Side-chain replacements in a minibinder against a Photorhabdus protein

The target is a protein, or possibly one domain of a protein, encoded in the genome of Photorhabdus luminescens subsp. laumondii TTO1.

Target sequence: MKHESIQLAREEVNAIIKLILYIKFECEDPGTLIYSSSPLINSALEKMLNMYGYKDDWDKVFSKFLEADKNFVIKRVEYLEKHENSPLDEGIKQQILSNHAYPYKW

The site is mostly helical, with a few loop residues. It mixes nonpolar and aromatic side chains, such as I17, F25, Y52, W58 and V61, with polar and charged ones, such as N14, K18, D57, K60 and D69. The binder has 75 residues and faces the site with its first helix, the loop that follows, and its third helix.

Starting binder sequence: GIDARVRYLIRKFFQLTDVMEPTEEIKKKKKEVRIQLEELIKEVEASKEIDGETKSEYINILKMMVDNLLDLENR

Predicted starting complex, target first:
Amino acid sequence: MKHESIQLAREEVNAIIKLILYIKFECEDPGTLIYSSSPLINSALEKMLNMYGYKDDWDKVFSKFLEADKNFVIKRVEYLEKHENSPLDEGIKQQILSNHAYPYKW
Amino acid sequence: GIDARVRYLIRKFFQLTDVMEPTEEIKKKKKEVRIQLEELIKEVEASKEIDGETKSEYINILKMMVDNLLDLENR
């Protein structure tokens, strides 16, 4: 894979993290599921959470799956499943849940 | 409860650090969030309703947020 690089200020990184957290855990528009469960967006988020400018491992901040965020993820995936013509395969459903819950561990 | 307060403070952290040239109002709000984190640590430590493992989990999260805010205040 060819790596590209750009320079971002710490504040710009925090703004993008803020946006991703909103999409994953607060935005009630169900059309955002393709973003909230994206493995590539999660890969970028992981890199941003662990970049310099933070003393501590942000993984520890997200080590406890906060109740409101967990309930939001569950409700969003259940909404998708309820409004599809057929139920999701359980393996696919768990993959979507896991991707959506990141940075929390599912 | 404690979960909701932690969630609020994490969100507030990213909201307040999304500013290239913080105004004095933003600097004040960052300090207020740090104080709220420190107060919540004391509440978790004093709680008789939270087991020791759960206390440690909350305290670790909260202390790391305080450290991050102190780091940013020194920039």
């Amino acid at each position: 894979m060819k790596h590209e690089s750009i320079q971002l200020a710490r504040e710009e990184v925090n703004a993008i993290i803020k946006l991703i957290l909103y999409i994953k855990f607060e935005c009630e528009d169900p059309g955002t599921l393709i973003y909230s469960s994206s493995p590539l967006i999660n890969s970028a988020l992981e890199k941003m959470l662990n970049m310099y400018g933070y003393k501590d491992d942000w993984d520890k901040v997200f080590s406890k799956f906060l109740e409101a965020d967990k309930n939001f993820v569950i409700k969003r995936v259940e909404y998708l499943e309820k409004h599809e013509n057929s139920p999701l395969d359980e393996g696919i459903k768990q993959q979507i849940l896991s991707n959506h819950a990141y940075p929390y561990k599912w | 409860g404690i979960d909701a307060r932690v969630r609020y403070l994490i969100r507030k952290f990213f909201q307040l650090t999304d500013v290239m040239e913080p105004t004095e109002e933003i600097k004040k709000k960052k300090k207020e969030v740090r104080i709220q984190l420190e107060e919540l640590i004391k509440e978790v430590e004093a709680s008789k309703e939270i087991d020791g493992e759960t206390k440690s989990e909350y305290i670790n999260i909260l202390k790391m947020m305080v450290d991050n805010l102190l780091d940013l205040e020194n920039r």

Every structure and outcome here is a model's prediction, not an experimental result. Each mutant is made from and compared with the template, meaning the best design so far, which at first is the starting binder.

1. Does R to H at position 11 leave the target more firmly bound? No, the predicted hold is less firm, and the template stays. R11, in the binder's first helix, forms salt bridges with target E26 and D69. Histidine is shorter and mostly uncharged, so it probably cannot maintain them. The mutant cannot be placed reliably on the target, which leaves its contacts unknown.

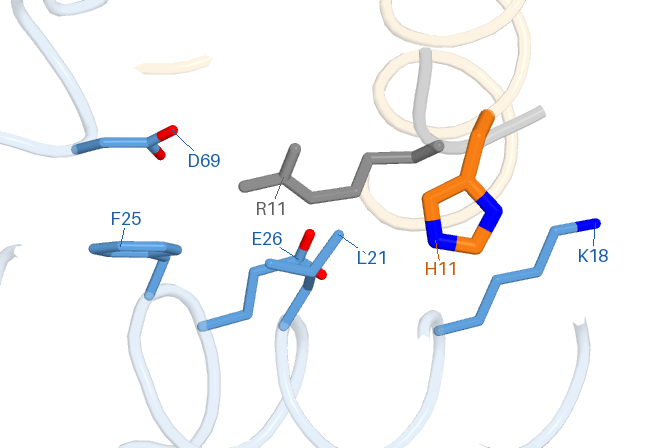
R to H at position 11, with the old side chain in gray, the new one in orange, and target K18, L21, F25, E26 and D69 in blue. Dashes in these pictures mark polar contacts in a single prediction; the text goes by what most predictions agree on, which may be fewer bonds.

2. After F to N at position 14, does the binder attach better? No, it is predicted to attach less well, so F14 remains. This first-helix ring lies against target N14, I17, K18, L21 and W58. The mutant has no dependable bound structure, but a small polar amide is plausibly a poor substitute for a broad ring on this largely nonpolar patch.

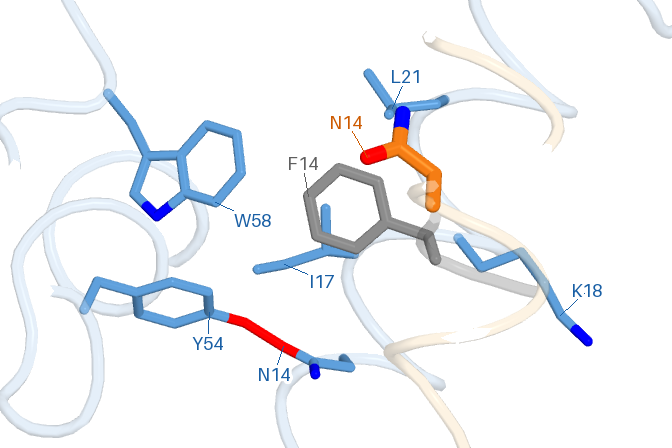
F to N at position 14, with the mutant laid onto the earlier design's pose beside target N14, I17, K18, L21, Y54 and W58.

3. Can you tell me whether D to L at position 67 improves affinity? No, computed affinity drops, and the replacement is set aside. D67, in the binder's third helix, has no consistent contact with the target, and the mutant's placement is uncertain, so contacts do not explain the result.

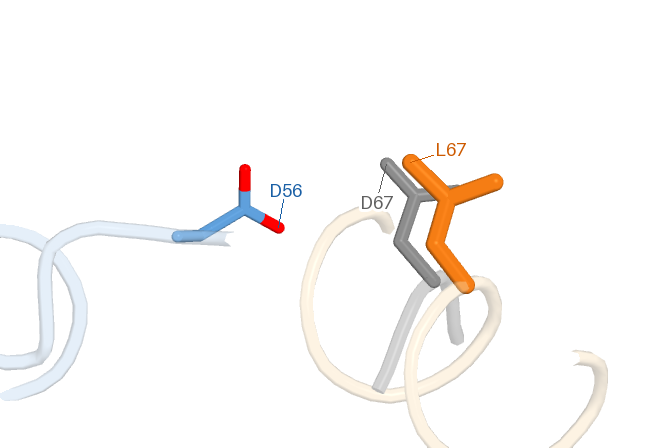
D to L at position 67, with the mutant laid onto the earlier design's pose and target D56 drawn.

4. Does R to H at position 7 make this a better binder? Yes, a far better one in the prediction, and this mutant becomes the template. R7, in the first helix, hydrogen-bonds to the backbone of target F25, touches L66 and A68, and forms a salt bridge with D69. H7 instead hydrogen-bonds to the backbone of target V61 and nestles against V61, F62 and Y104. The whole binder shifts: its D3 and V6 leave target L66, while its D3, I10 and R11 gain contact with target K64, W58 and F25, respectively. Binder D3 also moves away from the like charge of target E67. The compact ring may suit its aromatic neighbors and allow a better seating overall.

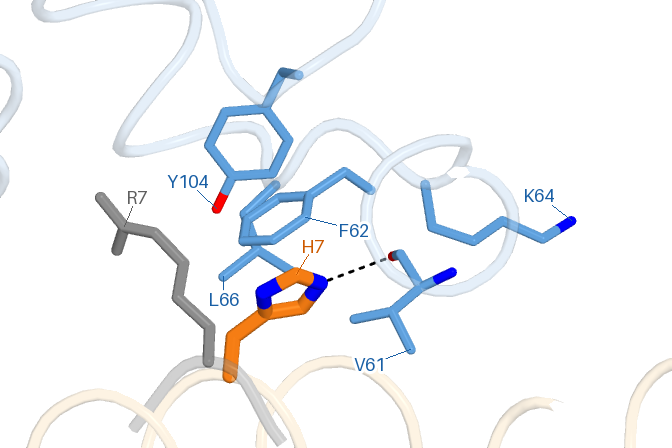
R to H at position 7, with the old binder laid onto the new pose beside target V61, F62, K64, L66 and Y104.

5. Is the target held more firmly with T to L at position 54? Yes, the modelled hold is firmer, and L54 joins H7 in the template. In the third helix, T54 touches target K60, whereas leucine reaches both K60 and K64. Lysine has a long hydrocarbon stem beneath its charge, which probably suits the larger nonpolar side chain. Elsewhere, binder H7 gains a hydrogen bond to the backbone of target K64, and binder E53 a salt bridge with target K60. Some contacts disappear, including a salt bridge from binder D71 to target R10.

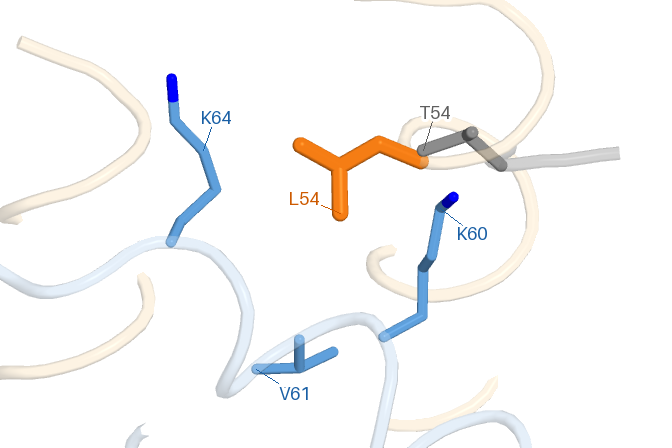
T to L at position 54, with target K60, V61 and K64.

6. Could you say whether the binder attaches better after T to A at position 17? No, predicted attachment is far weaker, so T17 stays. From the loop after the first helix, T17 hydrogen-bonds to target N14 through both its backbone and its side chain. Alanine keeps the backbone bond and still touches N14, but has no hydroxyl. Losing that side-chain bond is the likely cost, and the return of the salt bridge from binder D71 to target R10 does not make up for it.

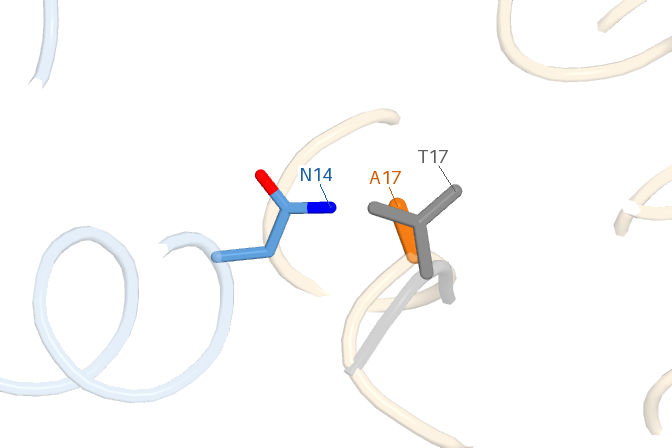
T to A at position 17, with target N14.

7. Does affinity improve with R to S at position 11? No, it is expected to drop, and the template is unchanged. In the current pose, binder R11 rests against target F25 and forms a salt bridge with D69. Serine loses both and only grazes target E26. As with histidine here, the result suggests that arginine's reach and positive charge are useful.

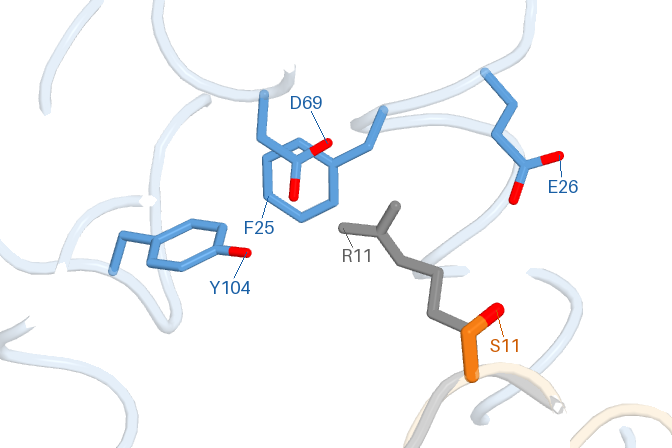
R to S at position 11, with target F25, E26, D69 and Y104.

8. Is the binder any better with E to Q at position 57? No, predicted binding is about the same, and the template stands. Binder E57, in the third helix, lies against target D57 and K60. Glutamine keeps both contacts and adds a hydrogen bond to the backbone of target D56. Removing the charge while keeping the size seems to bring no net benefit, even with that extra bond.

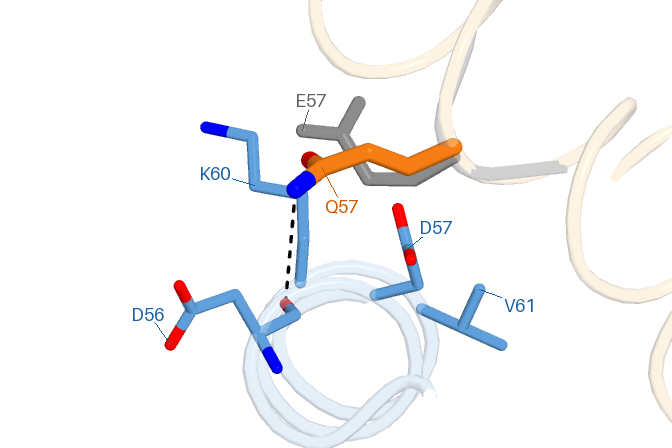
E to Q at position 57, with target D56, D57, K60 and V61.

9. Does E to K at position 57 give a firmer hold on the target? No, the computed hold is about as firm, so the replacement is not kept. Lysine also touches target D57 and K60, and forms a salt bridge with D57. That gain may be offset by the positive charge of K60 nearby, or by losses elsewhere: binder F14 parts from target W58, and binder N60 and I61 from target Y54.

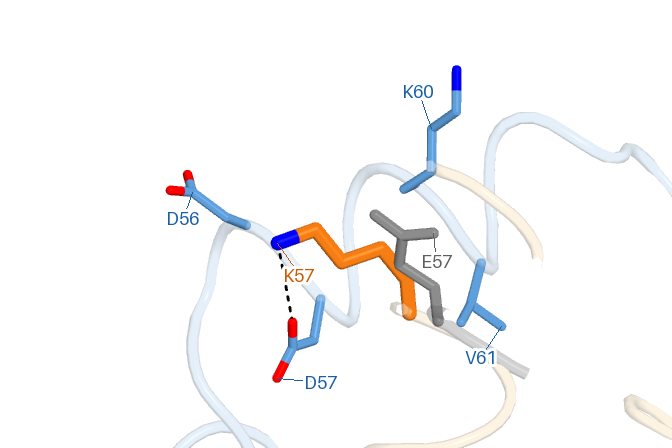
E to K at position 57, with target D56, D57, K60 and V61.

10. After E to A at position 57, does the binder attach better than before? Yes, it is predicted to attach better, and A57 enters the template. Alanine touches the same target residues as glutamate, D57 and K60, so the contacts alone do not explain the gain. Since glutamine and lysine change little, small size may matter more than charge here. Alanine also favors a helix and has no flexible chain to immobilize on binding.

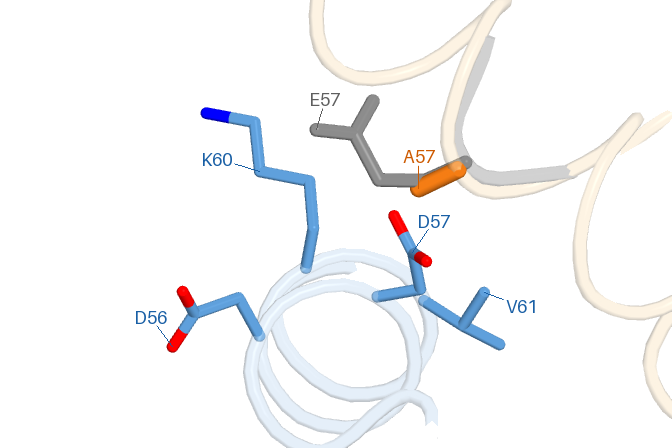
E to A at position 57, with target D56, D57, K60 and V61.

11. Would A to Q at position 4 improve affinity? No, modelled affinity is steady, and A4 stays. This first-helix alanine only brushes target L66. Glutamine makes fuller contact, and binder H7 also reaches L66, but extra contact with this target loop residue appears to add little.

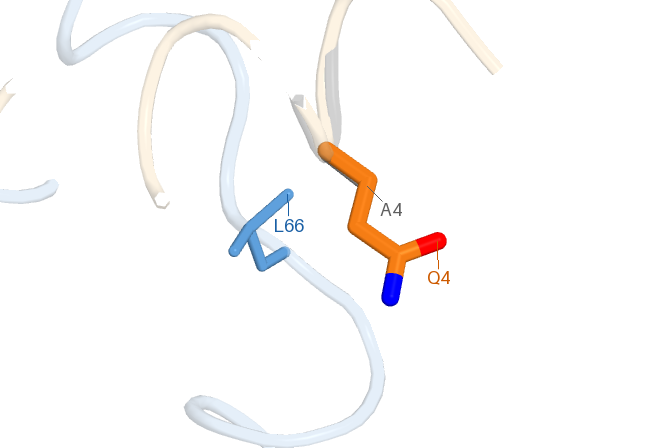
A to Q at position 4, with target L66.

12. Does F to Y at position 14 make a better binder? No, it is predicted to be much the same, and the template keeps F14. Phenylalanine now contacts target N14, I17, L49, Y52 and W58. Tyrosine retains N14, I17 and L49, and exchanges the two aromatic partners for K18. Among other changes, binder H7 loses its hydrogen bonds to the target backbone, while binder M65 gains contact with target W58. Keeping an aromatic ring seems to be enough for these changes to balance.

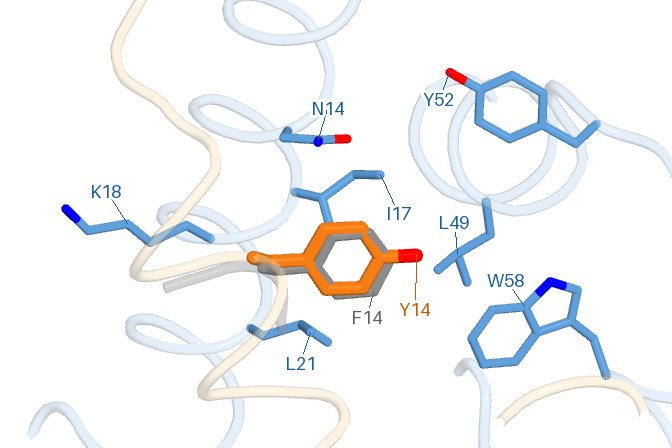
F to Y at position 14, with target N14, I17, K18, L21, L49, Y52 and W58.

13. Is the target bound more firmly with I to F at position 61? No, far less firmly in the prediction, so I61 remains. This third-helix isoleucine fits among target Y54, D57, W58 and V61. Phenylalanine keeps only W58 and V61, and binder I10 and M64 both lose touch with target W58. The rigid ring is probably too bulky for the space and disturbs the packing around it.

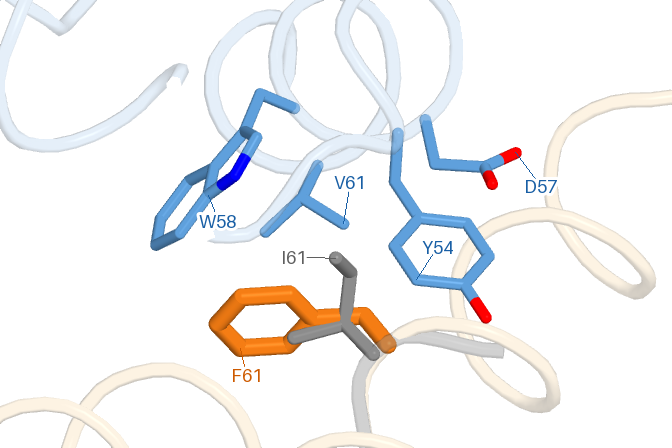
I to F at position 61, with target Y54, D57, W58 and V61.

14. Could you say whether M to H at position 20 helps the binder attach? No, computed attachment is about as before, and the template stays. M20, in the loop after the first helix, lies against target E11 and E12, while histidine touches only E11. The contact with E12 therefore seems to contribute little.

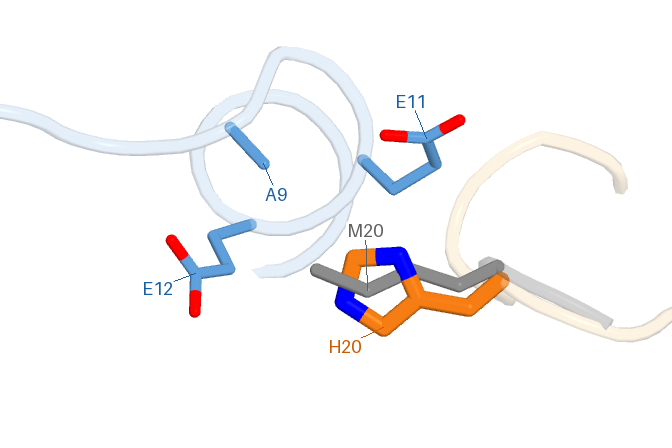
M to H at position 20, with target A9, E11 and E12.

15. Does M to V at position 64 raise affinity for the target? No, predicted affinity holds steady, and M64 is retained. From the third helix, methionine reaches target Y52, Y54 and W58, whereas the shorter valine reaches only Y52. Binder F14 also loses contact with target W58, and binder N60 with target Y54. The contacts do not show why these losses cost so little.

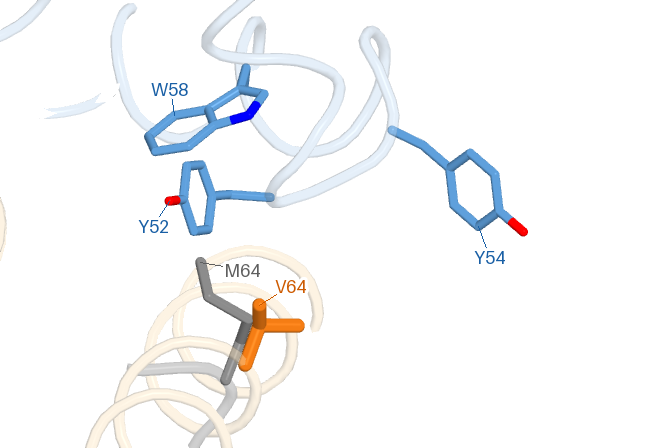
M to V at position 64, with target Y52, Y54 and W58.

16. Is this a better binder with F to I at position 14? No, it is modelled as a worse one, and F14 stays. Isoleucine keeps target N14 and I17 and picks up K18, but loses L49, Y52 and W58. Taken with the asparagine and tyrosine mutants, this suggests that the position needs the size and flat face of an aromatic ring, beyond simply being nonpolar.

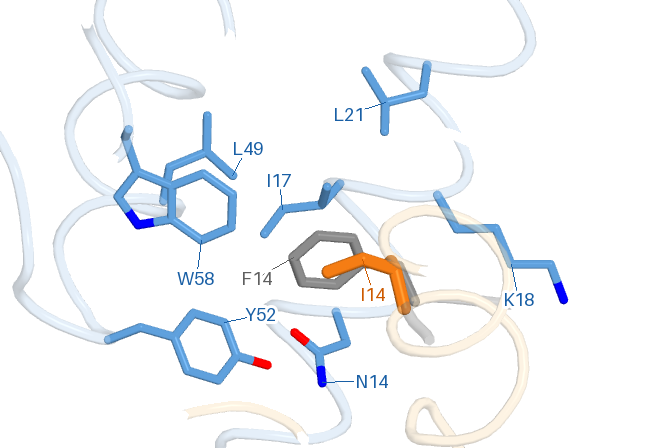
F to I at position 14, with target N14, I17, K18, L21, L49, Y52 and W58.

The best design overall is mutant 10, which carries R to H at position 7, T to L at position 54 and E to A at position 57. It is predicted to bind far better than the starting binder, and its interface is modelled with confidence.

Final binder sequence: GIDARVHYLIRKFFQLTDVMEPTEEIKKKKKEVRIQLEELIKEVEASKEIDGELKSAYINILKMMVDNLLDLENR

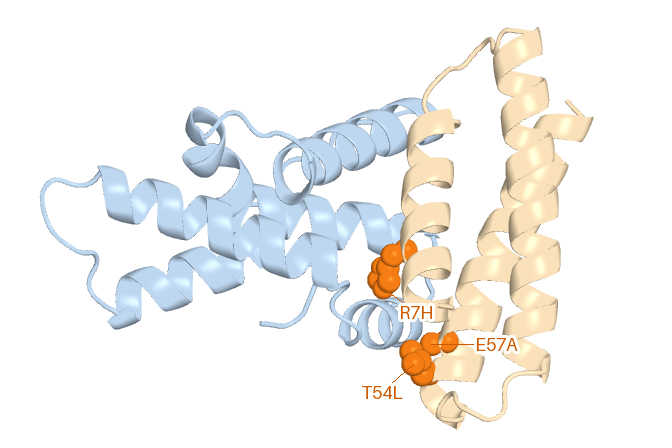
The whole final complex, with the target in pale blue, the binder in pale orange, and the side chains that differ from the start as orange spheres.

What does this target want from a binder? The predictions favor a closely fitted nonpolar center around target W58, with an aromatic ring at binder position 14 and isoleucine at 61. Around that center, they favor histidine at 7 against target V61, F62 and Y104, arginine at 11 to reach target D69, and threonine at 17 to hydrogen-bond with target N14. Near target K60, they prefer leucine at binder position 54 and a small alanine at 57.

The predictions argue against a bulky ring at binder position 61, and against losing the ring at 14, the hydroxyl at 17 or the long positive side chain at 11. They also disfavor leucine in place of aspartate at 67, for reasons the contacts leave open. Positions 4, 20 and 64 tolerate the one replacement tried at each, with no gain in predicted binding.